# Reading the interface of a GrpE minibinder

The starting design is a 64-residue minibinder that lays two helices, joined by a loop, against a helical surface of GrpE from Gammaproteobacteria. Every structure and binding outcome here comes from computation, and none has been measured.

Target: MSNAEKEKEMAQAEDAAVETSMDEACVEELAEDTDLADEVVKLTQEKDALFQRLLASEADMQNLRRRTEIDLANAHKFALEKFVKELLPCIDALEFEINALEKQENLSEELVKFKEGSELTYRMLLNAVEKFGVKQVRPMGEMLNPEFHQAITMIPNTGKPSNEIVDVVQTGYTLNDRLVRAAQVVVAQ

Starting binder: SMAAIHQHMAQIYLGVLRAVEGADPGSPEKQLAREALRDFRRYWLENFGVDLGEEAEKIRRAAQ

Folding the sequences together gives this model.
Amino acid sequence: MSNAEKEKEMAQAEDAAVETSMDEACVEELAEDTDLADEVVKLTQEKDALFQRLLASEADMQNLRRRTEIDLANAHKFALEKFVKELLPCIDALEFEINALEKQENLSEELVKFKEGSELTYRMLLNAVEKFGVKQVRPMGEMLNPEFHQAITMIPNTGKPSNEIVDVVQTGYTLNDRLVRAAQVVVAQ
Amino acid sequence: SMAAIHQHMAQIYLGVLRAVEGADPGSPEKQLAREALRDFRRYWLENFGVDLGEEAEKIRRAAQ
């Protein structure tokens, strides 16, 4: 250890004891050597303390950086979910309009062109949200899964197994495998 | 009527516009959605002579 290694010249300075004036010079020389050794010990202790504070500060900065990265990722995820939720009614409105036009017989040439434009607009919006990891849930013919579907009505006498989805009233959506909106469905009783 | 149909489309356009305005500034999803709105607006103007951006602003002002 450095303190036990007061390796210093104490043993070597021992042979300097001679005369009164030399005794004073030797004592002052030994005192200076002892003062330097004490100062080296103090400076080493201060260095070690500063080094430990530096290590702690570096660890704190790394923890802060890691936390900040996690927080930023979460904030983006929540903002994206909110944005998607605000778009869903617009997509629904286009879907309902297109379906209403498909039910009409003898569409005028103007309405045919309008339906085609609405279909293009619907596809543009759906493609845009799909780039962000949105997936449409349209579970026609599947069994009801309460995690992703909400049954709004049951229909008897369908000839199908109980809880099989026979109609999708409103599509559902996921974002990166997380449910944003459950599909609203009609099931067989 | 065609006027009612164009009004309905303007309301859909306004809904998308509001969602875009609420999106985080500088986010990639906001930028992509603004481009989609621009294409939506251009398509309707070119094919139906209706500027959905102007019609949406009329709807927004009337609601105030």

The binder's first helix runs from Met2 and Ile5, beside the target's Glu110 and Phe114, through His8, Met9, Ile12 and Val16 to Ala19, beside the target's Phe83. Binder Ala23 in the loop also meets Phe83. The second helix runs back, from Glu29, Leu32 and Ala33 through Phe40 and Tyr43 to Trp44 and Phe48, which return to target Phe114. Each mutant is compared with the current lead, initially this design.

## Alanine 19 to lysine

Applied to the current lead, this substitution is predicted to strongly disfavor binding. Ala19 sits against the target's Phe83, Glu86 and Leu87, and with lysine no reliable pose emerges. A long, charged chain probably cannot fit where a methyl group does, even with a glutamate nearby.

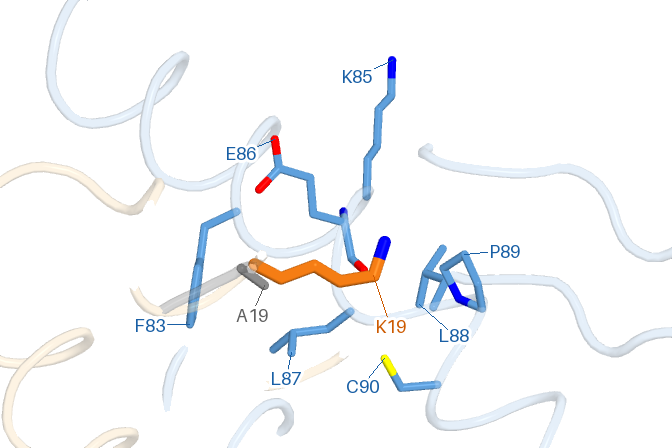
Alanine 19 (gray) to lysine (orange), overlaid on the lead's pose, with target residues including Phe83, Glu86 and Leu87 in blue. Throughout, dashed lines are the polar contacts of just the one model drawn; the text follows the consensus of the predictions, so the two can differ.

## Valine 20 to isoleucine

Next to the current lead, this mutant is predicted to bind about equally well. Val20, in the first helix, only grazes the target's Phe83, while isoleucine rests against it. The closer contact brings no clear benefit, so valine stays.

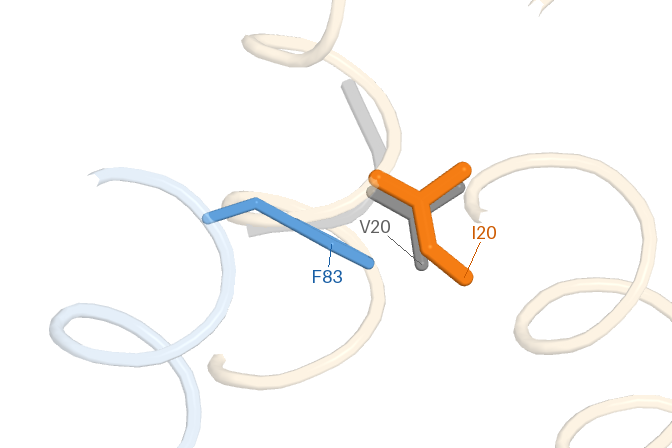
Valine 20 to isoleucine, beside target Phe83.

## Glutamate 29 to serine

Serine yields a binder expected to grip far less firmly than the lead. Glu29 lies against the target's Leu80, Phe83 and Phe132, whereas the mutant cannot be placed with confidence. Glutamate's methylene groups may supply nonpolar packing that serine is too short to offer.

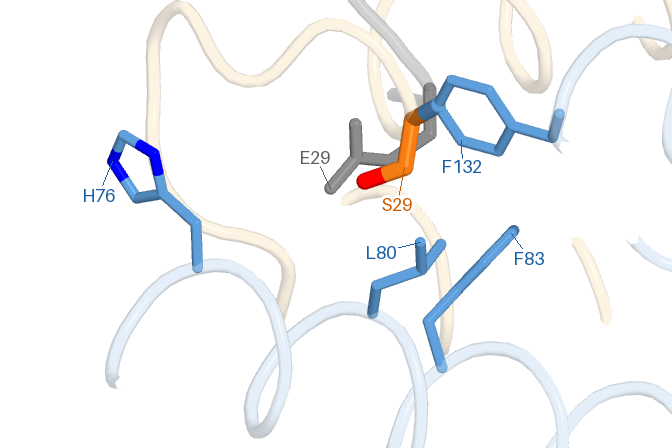
Glutamate 29 to serine, with target Leu80, Phe83 and Phe132.

## Isoleucine 12 to arginine

In the model, this substitution heavily disfavors binding. Ile12 meets the target's Ala93 and Leu94, and arginine leaves the pose uncertain. The likely cost is pressing a large, charged group onto a nonpolar patch.

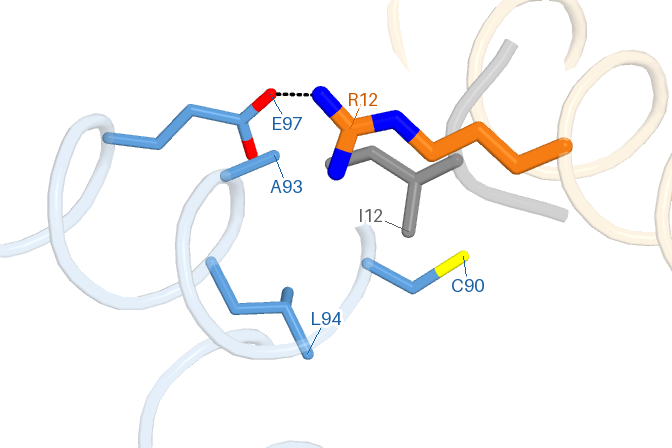
Isoleucine 12 to arginine, with target Cys90, Ala93, Leu94 and Glu97.

## Leucine 32 to tyrosine

The tyrosine mutant is computed to bind about as well as the lead. Position 32 trades the target's Phe132 for Lys131, and binder Ala19 loses touch with target Glu86. This site seems to have room for a ring, but leucine is kept.

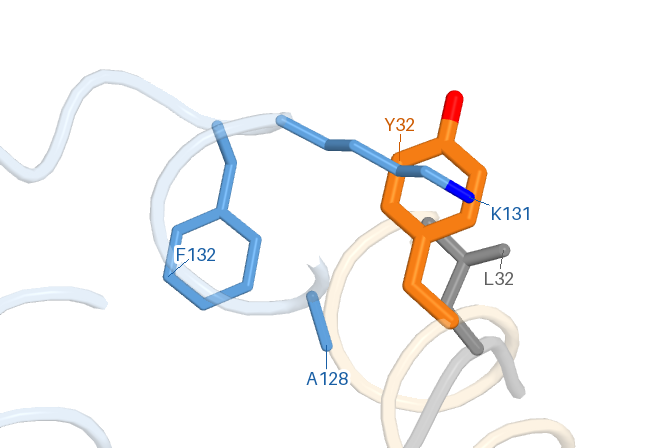
Leucine 32 to tyrosine, with target Ala128, Lys131 and Phe132.

## Asparagine 47 to threonine

Threonine gives a predicted grip about as firm as the lead's. Asn47, in the second helix, just brushes the target's Lys113, and threonine makes no lasting contact. There is apparently little to lose, and asparagine remains.

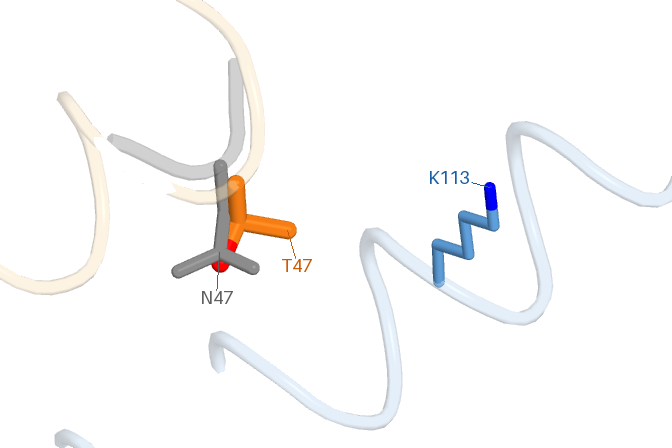
Asparagine 47 to threonine, near target Lys113.

## Alanine 19 to tyrosine

Tyrosine here is predicted to work strongly against binding. Alanine's fit against the target's Phe83, Glu86 and Leu87 gives way to an unresolved pose. Since lysine and tyrosine differ in chemistry yet fare alike, size is the likely problem.

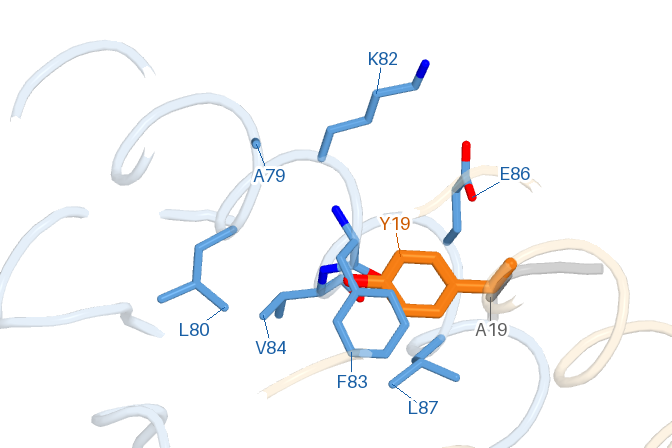
Alanine 19 to tyrosine, overlaid on the lead's pose, with target Phe83, Glu86 and Leu87.

## Isoleucine 12 to valine

Beside the lead, the valine mutant is expected to bind about equally well. Valine keeps the target's Leu94 but releases Ala93, which binder His8 now touches, hydrogen bonding to its backbone. Binder Phe48 gains target Gly117, while binder Ala19 loses target Glu86. A smaller hydrophobic residue appears acceptable, though isoleucine stays.

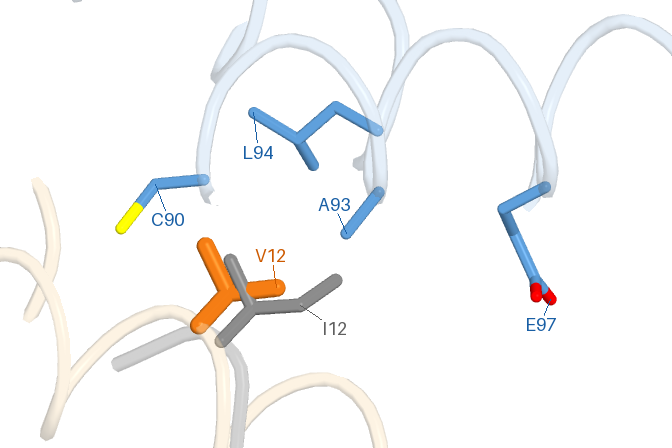
Isoleucine 12 to valine, with target Ala93 and Leu94.

## Isoleucine 12 to glutamate

Glutamate yields a far weaker modelled grip. No dependable pose replaces isoleucine's contact with the target's Ala93 and Leu94. With either charge penalized and valine tolerated, this position appears to need a nonpolar side chain.

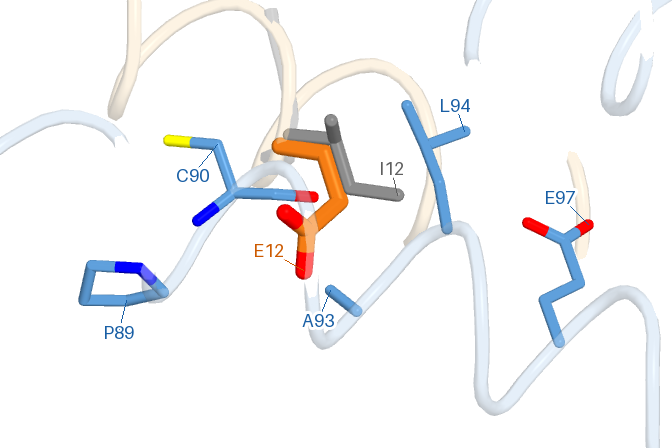
Isoleucine 12 to glutamate, overlaid on the lead's pose, with target Ala93, Leu94 and Glu97.

## Valine 16 to proline

Applied to the lead, proline sharply disfavors predicted binding. Val16 nestles among the target's Leu87, Cys90 and Leu125, and the mutant has no convincing placement. Proline lacks the amide hydrogen needed in mid-helix, so it may distort the backbone as well as the packing.

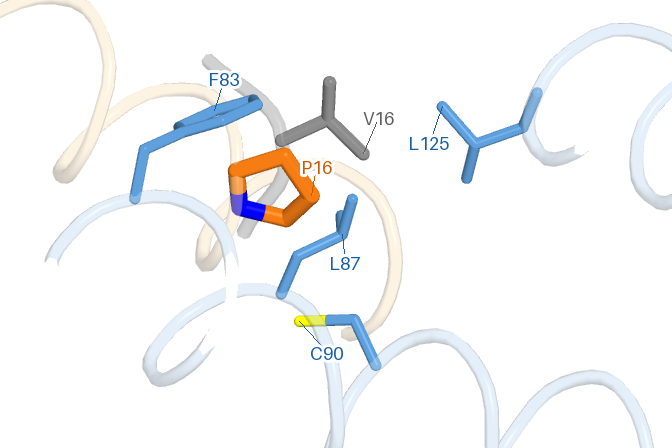
Valine 16 to proline, with target Leu87, Cys90 and Leu125.

## Alanine 23 to tyrosine

This mutant is predicted to bind worse than the lead. Ala23 touches the target's Phe83 from the loop, and with tyrosine the pose becomes doubtful. The ring may crowd the turn against the target.

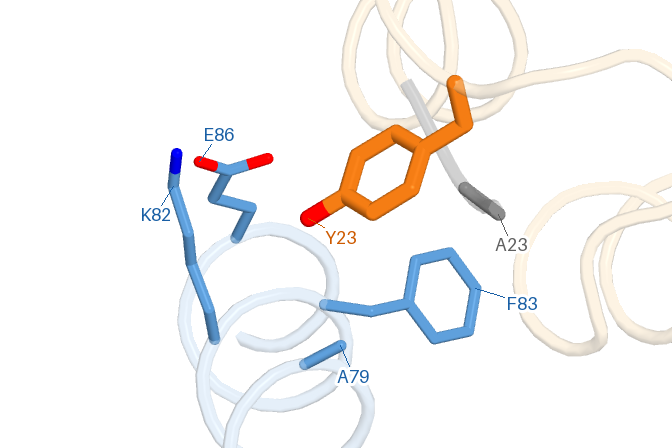
Alanine 23 to tyrosine, with target Ala79, Lys82, Phe83 and Glu86.

## Glutamate 29 to asparagine

Asparagine produces a binder computed to hold far less firmly. Glutamate reaches the target's Leu80, Phe83 and Phe132, but this mutant finds no reliable pose. Asparagine and serine are both shorter and uncharged, so either reach or charge could matter.

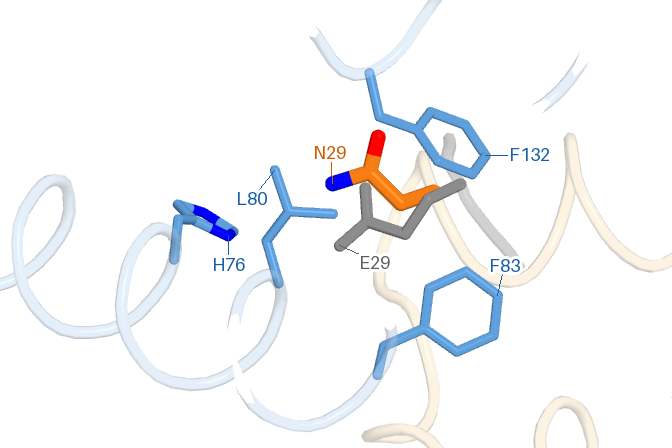
Glutamate 29 to asparagine, with target Leu80, Phe83 and Phe132.

## Histidine 8 to aspartate

This substitution disfavors binding in the prediction. His8 lies against the target's Glu97, and the aspartate mutant's placement is uncertain. Repulsion between neighboring carboxylates is a plausible cause. The starting design remains the lead.

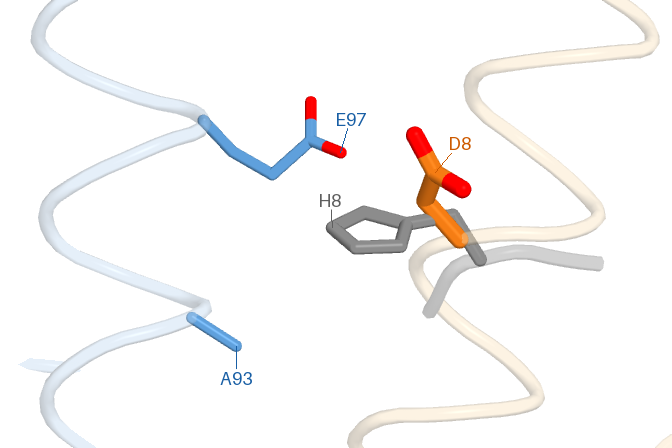
Histidine 8 to aspartate, with target Ala93 and Glu97.

## Isoleucine 5 to proline

Next to the current lead, this mutant is predicted to bind far better. Proline touches the target's Phe114, as isoleucine does, but its neighbors' contacts change. Binder Met2 gains target Leu111 and Phe114, and binder His6 also gains Phe114, while binder Val16 loses target Leu87.

Proline is easier to accommodate in a helix's first turn, where amide hydrogens have no helical partner, than in its middle, as at position 16. Here it may settle the binder's tip around Phe114. This mutant becomes the current lead.

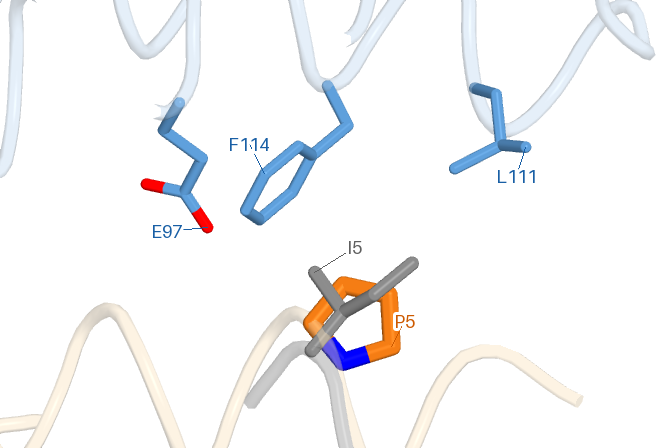
Isoleucine 5 to proline, with target Glu97, Leu111 and Phe114.

## Tyrosine 43 to valine

Valine yields a binder expected to grip far less firmly than the new lead. Tyr43 covers the target's Gly117 and Leu120, but valine reaches only Leu120. Binder Met9 also loses target Ser118, and the backbone of binder Asn47 loses its hydrogen bond to target Lys113. Glycine leaves a hollow on a helix surface, which the ring probably fills.

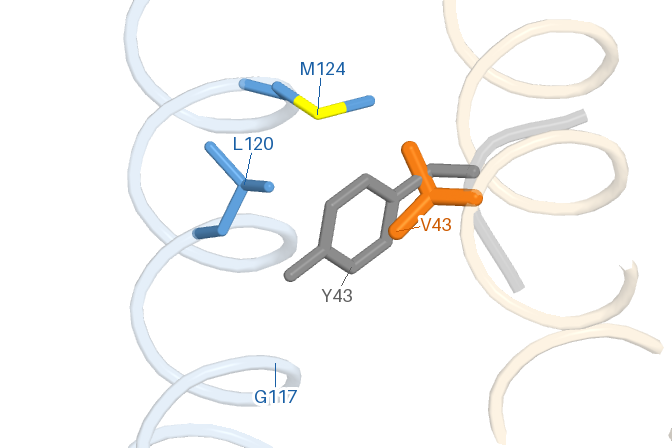
Tyrosine 43 to valine, with target Gly117, Leu120 and Met124.

## Aspartate 24 to tyrosine

Applied to the lead, this substitution is roughly neutral for predicted binding. Asp24, in the loop, skims the target's Ala79, whereas tyrosine lies against His76 and Ala79. Binder Glu29 also gains target His76, but binder Leu32 loses target Phe132. These changes may offset each other, and aspartate stays.

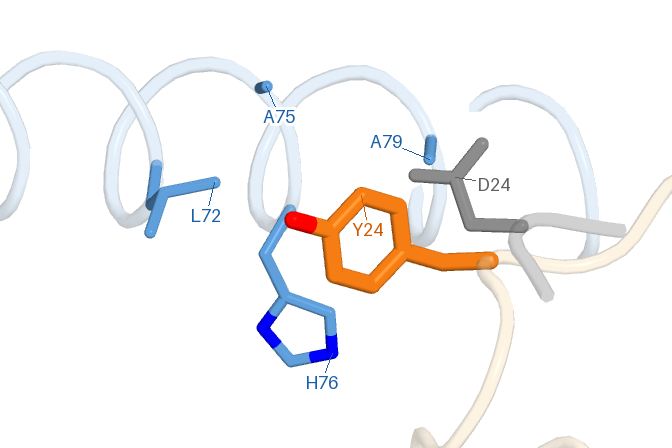
Aspartate 24 to tyrosine, with target His76 and Ala79.

## Leucine 32 to methionine

The methionine mutant is modelled as binding about as well as the lead. It keeps the target's Phe132 and adds Lys131, while binder Val20 loses target Phe83. Position 32 again looks permissive, and leucine is retained.

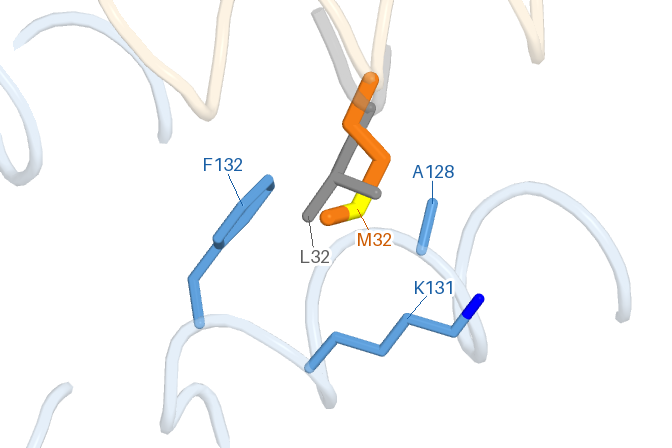
Leucine 32 to methionine, with target Ala128, Lys131 and Phe132.

## Phenylalanine 40 to isoleucine

Isoleucine yields a binder predicted to grip more firmly than the current lead. Phe40 contacts the target's Thr121, while isoleucine also engages Met124 and Leu125. Binder Asp39 gains target Met124, and binder Leu32 gains target Lys131. The compact, branched side chain may seat the second helix better than a flat ring does. The substitution is carried forward.

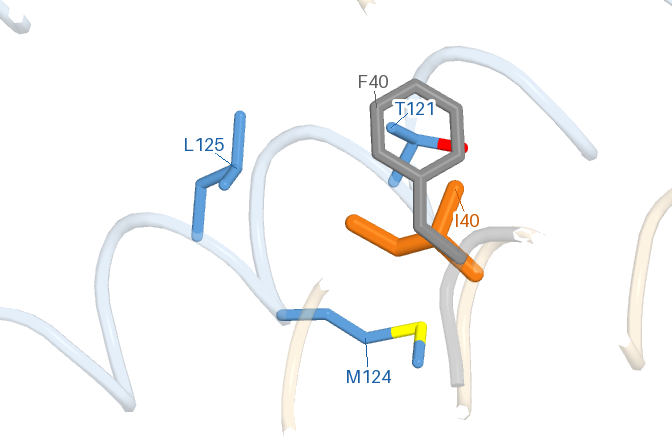
Phenylalanine 40 to isoleucine, with target Thr121, Met124 and Leu125.

## The resulting design and what GrpE asks of a binder

The best design overall combines isoleucine 5 to proline with phenylalanine 40 to isoleucine. It is predicted to bind far better than the start, with a confidently modelled interface.

Final binder: SMAAPHQHMAQIYLGVLRAVEGADPGSPEKQLAREALRDIRRYWLENFGVDLGEEAEKIRRAAQ

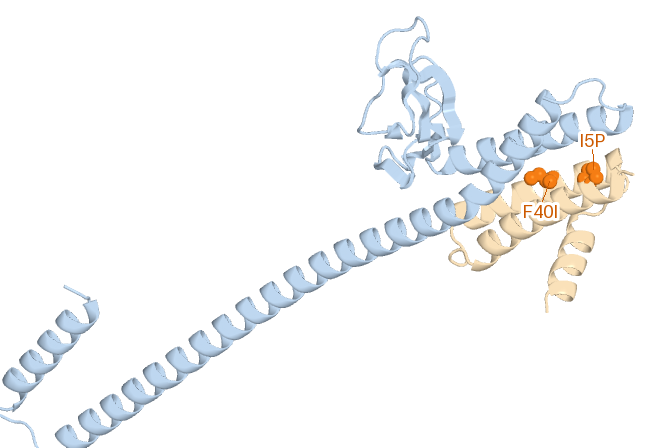
The final complex, with the target pale blue, the binder pale orange, and binder Pro5 and Ile40 as orange spheres.

The predictions favor a largely nonpolar binder face stretching between the target's Phe83 and Phe114. On the binder's first helix and loop, they favor proline at 5, histidine over aspartate at 8, isoleucine or valine at 12, valine over proline at 16, and small alanines at 19 and 23. On the second helix, they favor glutamate at 29, isoleucine at 40, and a tyrosine at 43 that covers target Gly117.

Binder positions 20, 24, 32 and 47 tolerate the substitutions tried, and extra contact there need not improve predicted binding. The predictions argue against charge at 12, bulk at 19 or 23, proline in mid-helix, an acid facing target Glu97, and shorter side chains at 29 or 43.